# Side-chain swaps in a minibinder against a Caenispirillum COQ9 domain protein

## The starting interface

The starting design was a 64-residue helical minibinder set against a largely helical surface of the COQ9 C-terminal domain-containing protein from Caenispirillum. All structures and binding effects described here came from prediction, and none was measured in a laboratory.

Target sequence: MDLIASRDAVVQRALFHVPFDGWSMKTLRHACDDEDLGPGAAERLFPGGVAEAITHFADLADRMMIEDMAADDLTGLHTPARIKRAIQLRLTRWAGDREAIRRAVATLSLPQYAGQSIRSTAKTVDAIWKAAGDQSADFSWYTKRLTLAPIYTATLLYWFEDTSEDFEDTWDFLDRQFRAVGVIPNVERRLKNAFGKLPDPRKLMPRPPKFGGQGSPFRR

Starting design: FFFFFFFFNLFQNDPDLSTHQSAELLMEVFDELLAEAEETGDFEIVVDPETVRRKFRRAKRRLQ

Predicted starting complex, target first:
């Protein structure tokens, strides 16, 4: 089993232990024992500790969402419907593990993990857009991150304690957010209208993000 | 993004809110921040902790 496959197996096994022991090195060691990986495996697989394991689980969930979307028939779906479908597939796959995921989010919300949490959320948002078929290389990258990240985060929060059949209340909440904020067209229009007034940095701007986004949708 | 930590932390520190209420308030505050930023041209407010905290408290009062 290669390194990525071992890390994938261990974080999935850890989900069974988290309700009892939280996200801890104890949990990761139990998961490694369950996988017959021998002493010291948790420290070797996750030298960055619990936060690295949680980040890896998010990466695994992103990969599985992309695979699930690729296996689905998306013919005729507009971009918001494709984004909704990706989020549905991502959350539904882990429906039995909501407590472990809630604790993972709570852990990465601590100030010392701000960098990991931001990067992990940005990766998930990028993965959702890619799974929805967006291959845009323009300034809308910055707009897409700012728009979808709060929608995804709020939907995740709503989902944690949703008791409705098939999470229908969560999907209705997500539909309301798409209508209220818009996914691409409305937010891009609002940002383009504002960018002529805004200084750097933006603000969701006519310019590319300073940290290496593609060219601005407003560039010449 | 500091924005997401701040919103989740507000939820963790407020025992009066269900997760559904917290999610609704998060989106209400985000929409208000975006509308204000568009109106004033100041998009720094979207990441300003004091502005976000103030709008969160106001939105919470409307639920009660």
């Amino acid at each position: 089993m290669d390194l990525i496959a071992s890390r994938d197996a261990v974080v999935q096994r850890a989900l069974f232990h988290v309700p009892f022991d939280g996200w801890s090195m104890k949990t990761l060691r139990h998961a490694c024992d369950d996988e017959d990986l021998g002493p010291g495996a948790a420290e070797r697989l996750f030298p960055g500790g619990v936060a690295e394991a949680i980040t890896h689980f998010a990466d695994l969930a992103d990969r599985m969402m992309i695979e699930d979307m690729a296996a689905d028939d998306l013919t005729g779906l507009h971009t918001p419907a494709r984004i909704k479908r990706a989020i549905q597939l991502r959350l539904t796959r882990w429906a039995g593990d909501r407590e472990a995921i809630r604790r993972a989010v709570a852990t990465l919300s601590l100030p010392q993990y701000a960098g990991q949490s931001i990067r992990s959320t940005a990766k998930t948002v990028d993965a959702i857009w890619k799974a929805a078929g967006d291959q845009s290389a323009d300034f809308s990258w910055y707009t897409k991150r700012l728009t979808l990240a709060p929608i995804y985060t709020a939907t995740l929060l709503y989902w944690f304690e949703d008791t409705s059949e098939d999470f229908e209340d969560t999907w209705d909440f997500l539909d309301r957010q798409f209508r209220a904020v818009g996914v691409i067209p409305n937010v891009e229009r609002r940002l383009k209208n504002a960018f002529g007034k805004l200084p750097d940095p933006r603000k969701l701007m006519p310019r590319p993000p300073k940290f290496g986004g593609q060219g601005s949708p407003f560039r010449r | 993004f500091f924005f997401f930590f701040f919103f989740f932390n507000l939820f963790q520190n407020d025992p009066d809110l269900s997760t559904h209420q917290s999610a609704e308030l998060l989106m209400e505050v985000f929409d208000e921040l975006l509308a204000e930023a568009e109106e004033t041209g100041d998009f720094e407010i979207v990441v300003d902790p004091e502005t976000v905290r103030r709008k969160f408290r106001r939105a919470k009062r409307r639920l009660q």

The binder's phenylalanine-rich N-terminus and helix 1 lay against target residues including Val105, Ser109, Ile118 and Pro150. Helix 2 ran from target Glu161 past Ala154 to Arg190, with binder Glu24 forming a salt bridge to Arg176, and binder Asp31 and Glu38 to Arg190. In helix 3, Phe43 rested on target Leu191, Ala194 and Leu198. Below, swapped residues are always the binder's, and the residues they contact are the target's.

## Around target Leu157 and Tyr158

The first design carried His20→Leu, in helix 2. The histidine had lain against Tyr158 and hydrogen-bonded to its backbone. The swap was predicted to make the binder bind worse, and no reliable pose emerged. Leucine's side chain cannot form hydrogen bonds, so a polar anchor was probably lost. The starting design remained the working design.

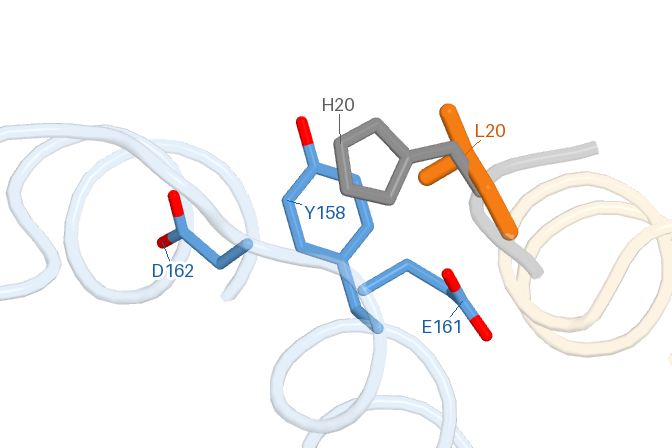
His20→Leu near Tyr158, Glu161 and Asp162, with the old side chain gray, the new one orange and target residues blue. Dashes in these pictures mark polar contacts in a single prediction; the discussion ignores those that don't recur across predictions.

Phe8→Leu/Gln12→Phe altered helix 1, where Phe8 had contacted Val105, Ser109 and Leu157, and Gln12 had only grazed Ala106. Once the pair was introduced, the binder became a tighter one in the model, and this became the working design. Leu8 met Val105, Thr153 and Leu157, while Phe12 covered Ala106 and Leu157. Moving the ring one turn along the helix may have buried this nonpolar patch more fully, although neither swap was tested alone.

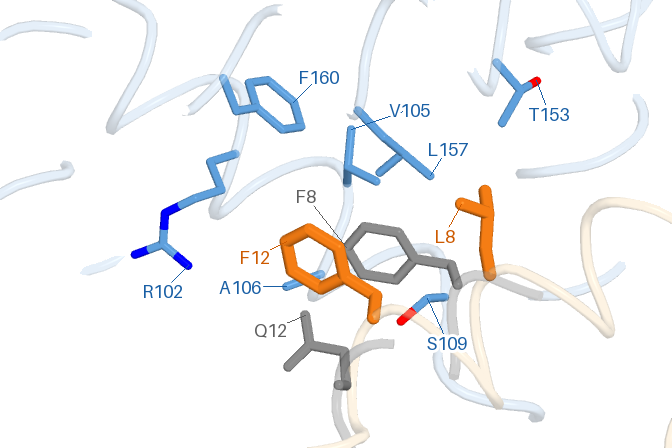
Phe8→Leu/Gln12→Phe beside target Val105, Ala106, Thr153 and Leu157.

## Near target Ile118 and Ala194

Phe1→Gln/Gly41→Trp changed two loop residues, the first in faint contact with Ile118 and Pro206, the second with Ala194. Predicted binding fell below that of the working design, and the pair was dropped. Gln1 merely brushed Leu204, and although Trp41 reached Asn193, binder Phe43 lost Leu191. Either a polar amide in nonpolar surroundings or a bulky ring replacing a flexible glycine could have been responsible.

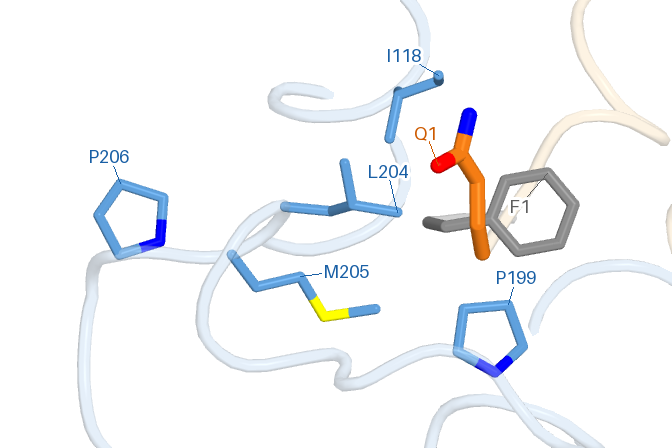
Phe1→Gln with target Ile118, Leu204 and Pro206.

Phe4→Ile/Phe5→Val replaced a helix 1 ring lying on Ala149 and Pro150 and another that skimmed Ser117 and Ile118. With these swaps, the modelled binder appeared to bind about as tightly, so the working design stood. Ile4 kept the old contacts and added Thr153, and Val5 settled on Ala114 and Ile118. Smaller hydrophobic side chains seemed able to do comparable work here.

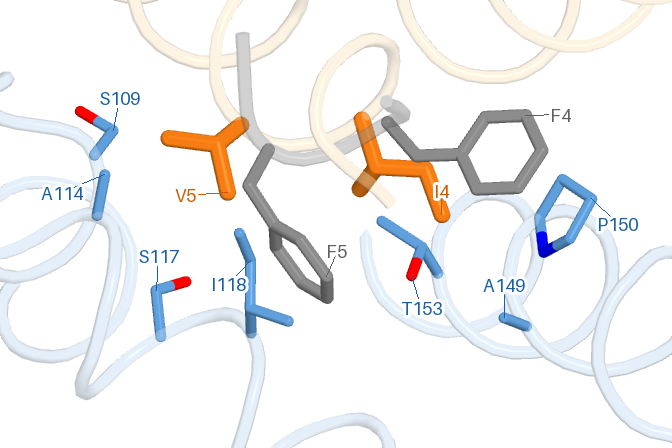
Phe4→Ile/Phe5→Val among target Ala114, Ile118, Ala149, Pro150 and Thr153.

## Helix 2, from target Glu161 to Pro150

Ala23→Glu replaced a methyl group nestled among Ala154, Leu157, Tyr158 and Phe173. Computed binding worsened greatly, and the swap was rejected. The binder could not be placed with confidence, most likely because this close, nonpolar space accommodated neither a longer side chain nor a buried charge.

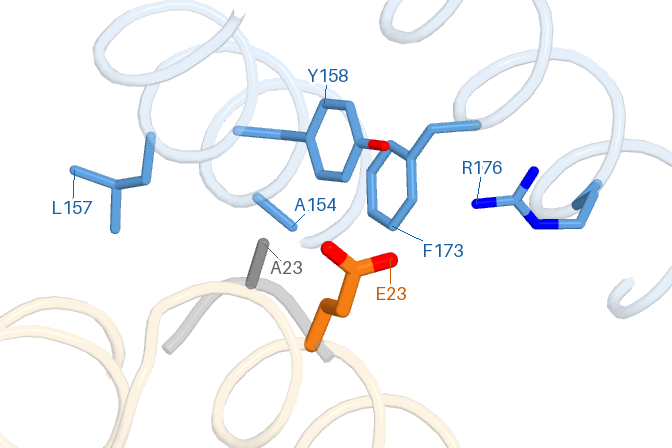
Ala23→Glu facing target Ala154, Leu157, Tyr158 and Phe173.

Next came Asn9→Gln/Thr19→Phe. Asn9, in helix 1, had hydrogen-bonded to the backbone of Ser109. Thr19 had bonded to the backbone of Leu157 and touched Leu157, Phe160 and Glu161. The pair made the binder a better one by prediction, and both swaps were carried forward. Gln9 preserved its hydrogen bond, whereas Phe19 gave up the threonine's bonding but kept its neighbors and reached Arg102. The ring's broader coverage plausibly outweighed that loss, though Gln9 may also have contributed.

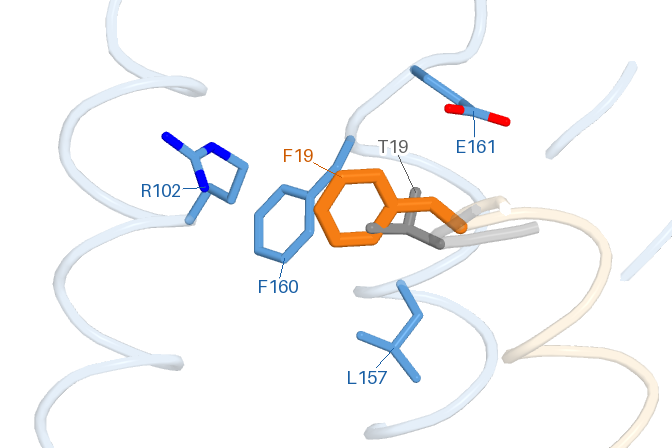
Thr19→Phe with target Arg102, Leu157, Phe160 and Glu161.

Phe19→Leu/Met27→Asn exchanged that ring together with a methionine seated among Pro150, Ile151, Ala154 and Gln177. Once these swaps were made, the binder became a far weaker one in the calculation, and they were discarded. No dependable pose remained. Since the smaller threonine had been tolerated at position 19, a short polar asparagine in the methionine's mostly hydrophobic site was the likelier cause, but the two effects were not separated.

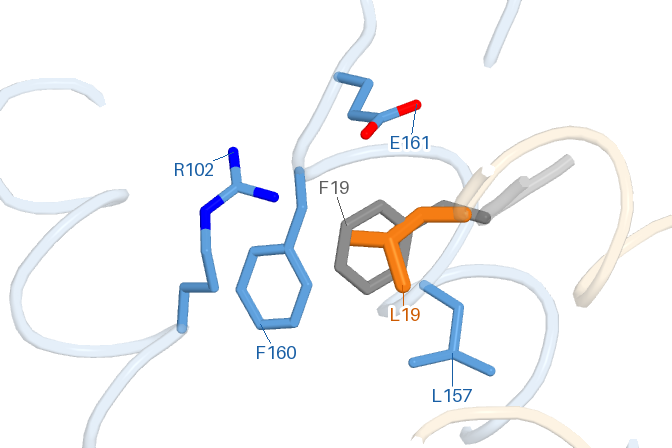
Phe19→Leu beside target Arg102, Leu157, Phe160 and Glu161.

## Toward target Leu198 and Leu204

In Phe2→Ile/Ser22→Leu, the helix 1 phenylalanine had rested on Ile118 and Leu204, and the helix 2 serine had scarcely reached Leu157. Predicted binding went down against the working design, which was retained. Leu22 made firmer contact with Leu157, but Ile2 lost Leu204 and only grazed Ile118, and binder Phe1 and Phe3 slipped off Leu146 and Pro150, respectively. The added packing apparently did not compensate for a looser N-terminus.

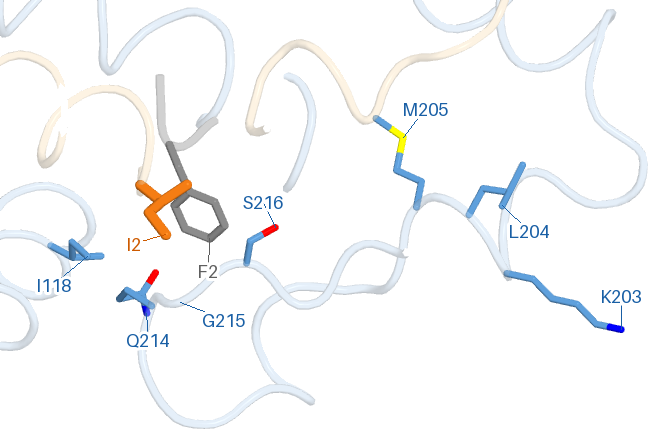
Phe2→Ile near target Ile118, Leu204 and Met205.

Phe43→Pro/Thr51→Ser changed a helix 3 residue then lying on Ala194 and Leu198, and a helix 4 residue without lasting target contact. With this pair, the binder appeared in the model to bind far less tightly, and it was set aside. Pro43 touched only Phe195, Ser51 remained clear of the target, and several N-terminal contacts were lost. Proline probably removed useful hydrophobic surface and may have distorted helix 3, although the serine could have affected the fold.

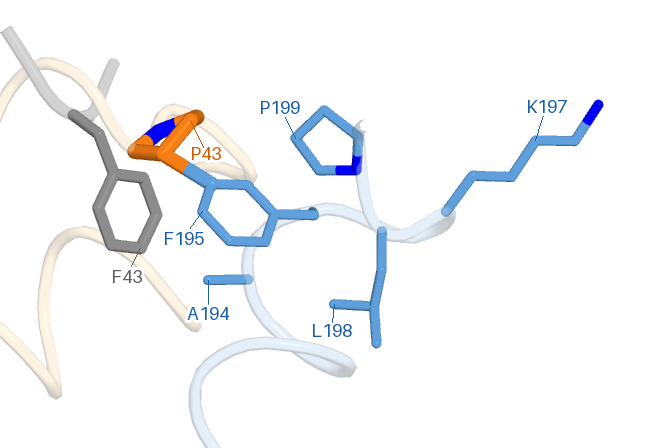
Phe43→Pro with target Ala194, Phe195 and Leu198.

Phe1→Met/Val46→Leu involved the terminal ring, by then against Leu146, and a helix 3 valine with no persistent target partner. Computed binding improved, giving a new working design. Met1 lay on Ile118, and Leu46 extended to Leu198. A flexible side chain that, unlike the earlier glutamine, was nonpolar may have suited position 1, while leucine's extra length offered new packing. Their separate contributions remained unknown.

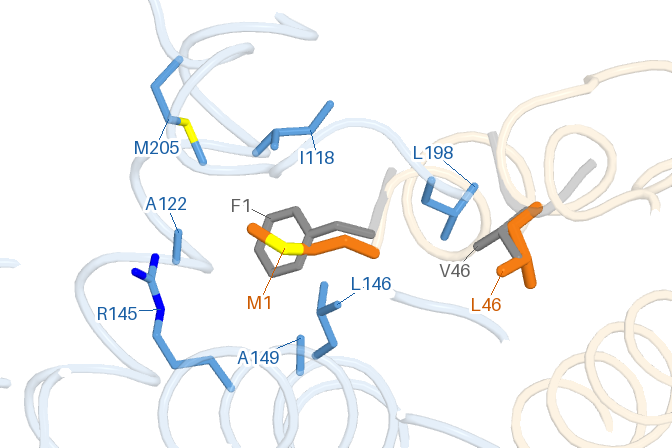
Phe1→Met/Val46→Leu with target Ile118, Leu146, Ala149 and Leu198.

## Along binder helix 1

Phe7→Ile removed a ring that had only lightly touched Leu157. The swap was predicted to make the binder bind much worse, and was not kept. Ile7 had no stable target contact, binder Leu8 lost Leu157, and binder Phe5 shifted from Ser109 and Ser117 to Pro111. The ring's own slight contact did not explain so large an effect. It may have helped position helix 1, which a β-branched residue could have unsettled.

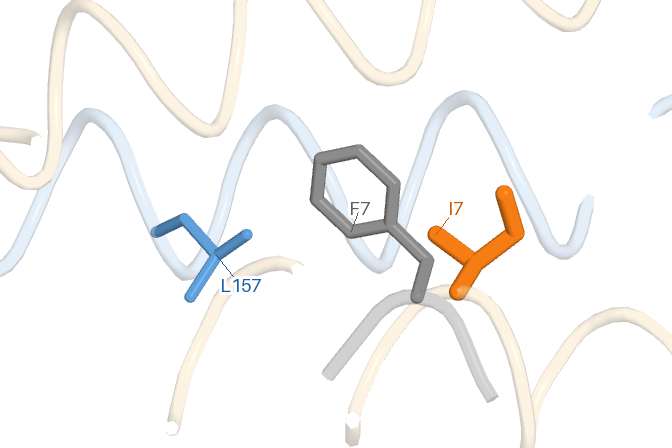
Phe7→Ile near target Leu157.

Phe12→Tyr/Glu44→Trp altered the ring on Val105 and Ala106 and a helix 3 glutamate that brushed Lys197 and Pro199. Once both were introduced, the binder became a much weaker one by prediction, leaving the working design unchanged. Tyr12 traded Val105 for Ser109, Trp44 found no steady partner, and binder Phe2 lost Leu204. The hydroxyl may have drawn the ring off its nonpolar seat, but the tryptophan could equally have been costly.

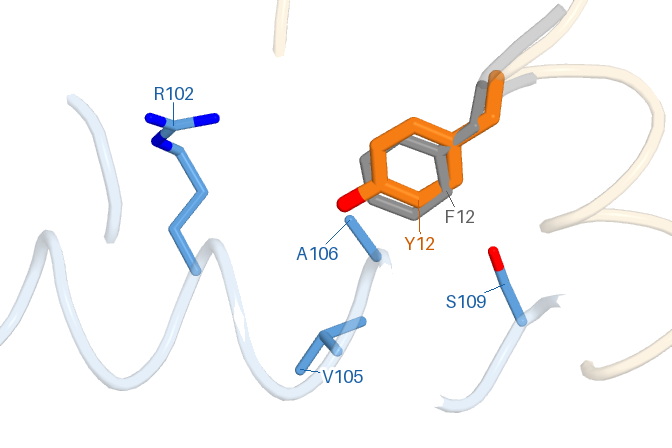
Phe12→Tyr beside target Val105, Ala106 and Ser109.

Phe3→Met replaced a ring resting on Pro150. Modelled binding dropped far below that of the working design, and the phenylalanine stayed. Met3 made only glancing contact with Leu146 and Pro150, and binder Leu8 moved from Thr153 and Leu157 to Ser109. Aromatic faces pack well against proline rings, so this contact may have held the helix in place.

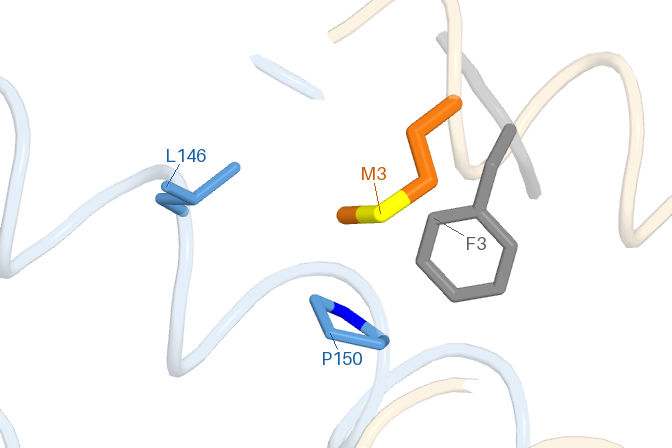
Phe3→Met with target Leu146 and Pro150.

Phe4→Pro changed the neighboring ring, which at this stage touched Thr121. With proline, the binder appeared to bind more tightly in the prediction, and the swap entered the working design. Pro4 fitted against Ala149, Pro150 and Thr153, while binder Met1 gained Val125 and Met205. Isoleucine had reached the same partners as Pro4 without benefit, albeit in a different background, so those contacts alone were an incomplete explanation. Proline is well tolerated in a helix's first turn, and its compact, rigid ring may have let the N-terminus settle closer.

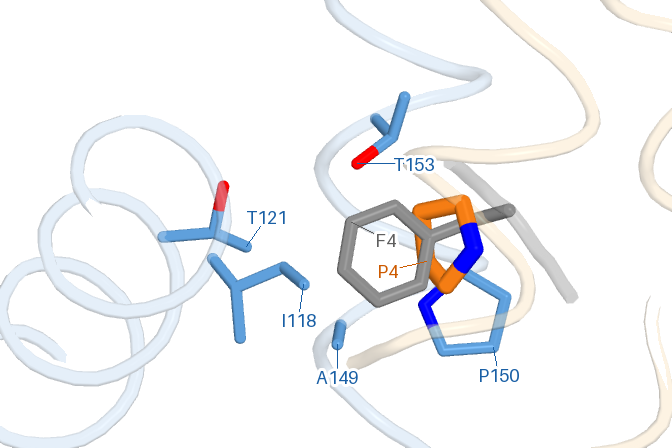
Phe4→Pro among target Thr121, Ala149, Pro150 and Thr153.

## Near target Ala154 and Leu204

Leu26→Trp/Val47→Ile enlarged a helix 2 residue lying on Pro150, Thr153 and Ala154, and a helix 3 residue touching Leu204. Predicted binding worsened sharply, and the pair was rejected. The model gave no trustworthy pose. Tryptophan probably overfilled the closely packed center of the interface, though the milder isoleucine swap could not be excluded as a cause.

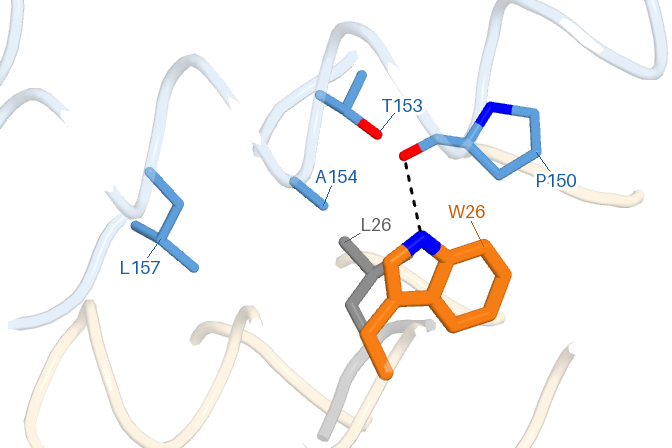
Leu26→Trp facing target Pro150, Thr153, Ala154 and Leu157.

## The resulting interface

The best design carried Phe1→Met/Phe4→Pro/Phe8→Leu/Asn9→Gln/Gln12→Phe/Thr19→Phe/Val46→Leu. It was predicted to bind far better than the starting design, with a confidently modelled interface.

Final design: MFFPFFFLQLFFNDPDLSFHQSAELLMEVFDELLAEAEETGDFEILVDPETVRRKFRRAKRRLQ

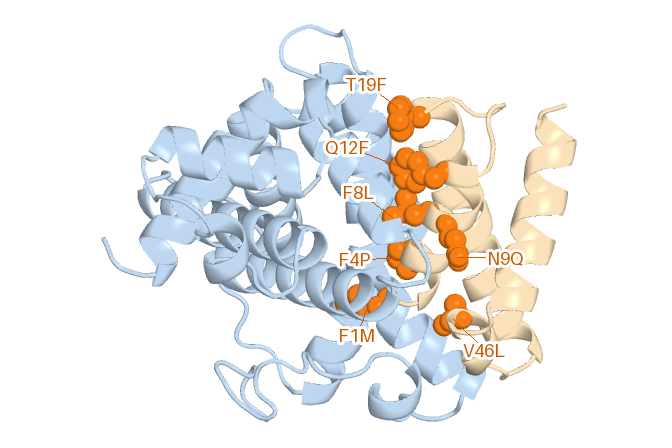
The final complex, with the target pale blue, the binder pale orange and side chains that differ from the start as orange spheres.

The predictions favored close hydrophobic packing along the target helix bearing Pro150, Ala154 and Leu157. On binder helix 2, this meant a small Ala23, medium-sized nonpolar Leu26 and Met27, and aromatic Phe19 and Phe30. Polar anchoring came from His20, bonded to the target backbone at Tyr158, and from the untested salt bridges of binder Glu24 and Glu38 to target Arg176 and Arg190.

At the binder's N-terminus and in helix 1, the preferred arrangement combined flexible Met1, compact Pro4 and aliphatic Leu8 with phenylalanines at positions 2, 3, 7 and 12. In helix 3, Phe43 and Leu46 extended the nonpolar contact, with Leu46 finally resting on target Leu146.

The clearest changes to avoid, each disfavored on its own, were glutamate at position 23, leucine at 20, methionine at 3 and isoleucine at 7. Paired swaps argued less directly against polar side chains at 1, 12 and 27, tryptophan at 26 and proline at 43.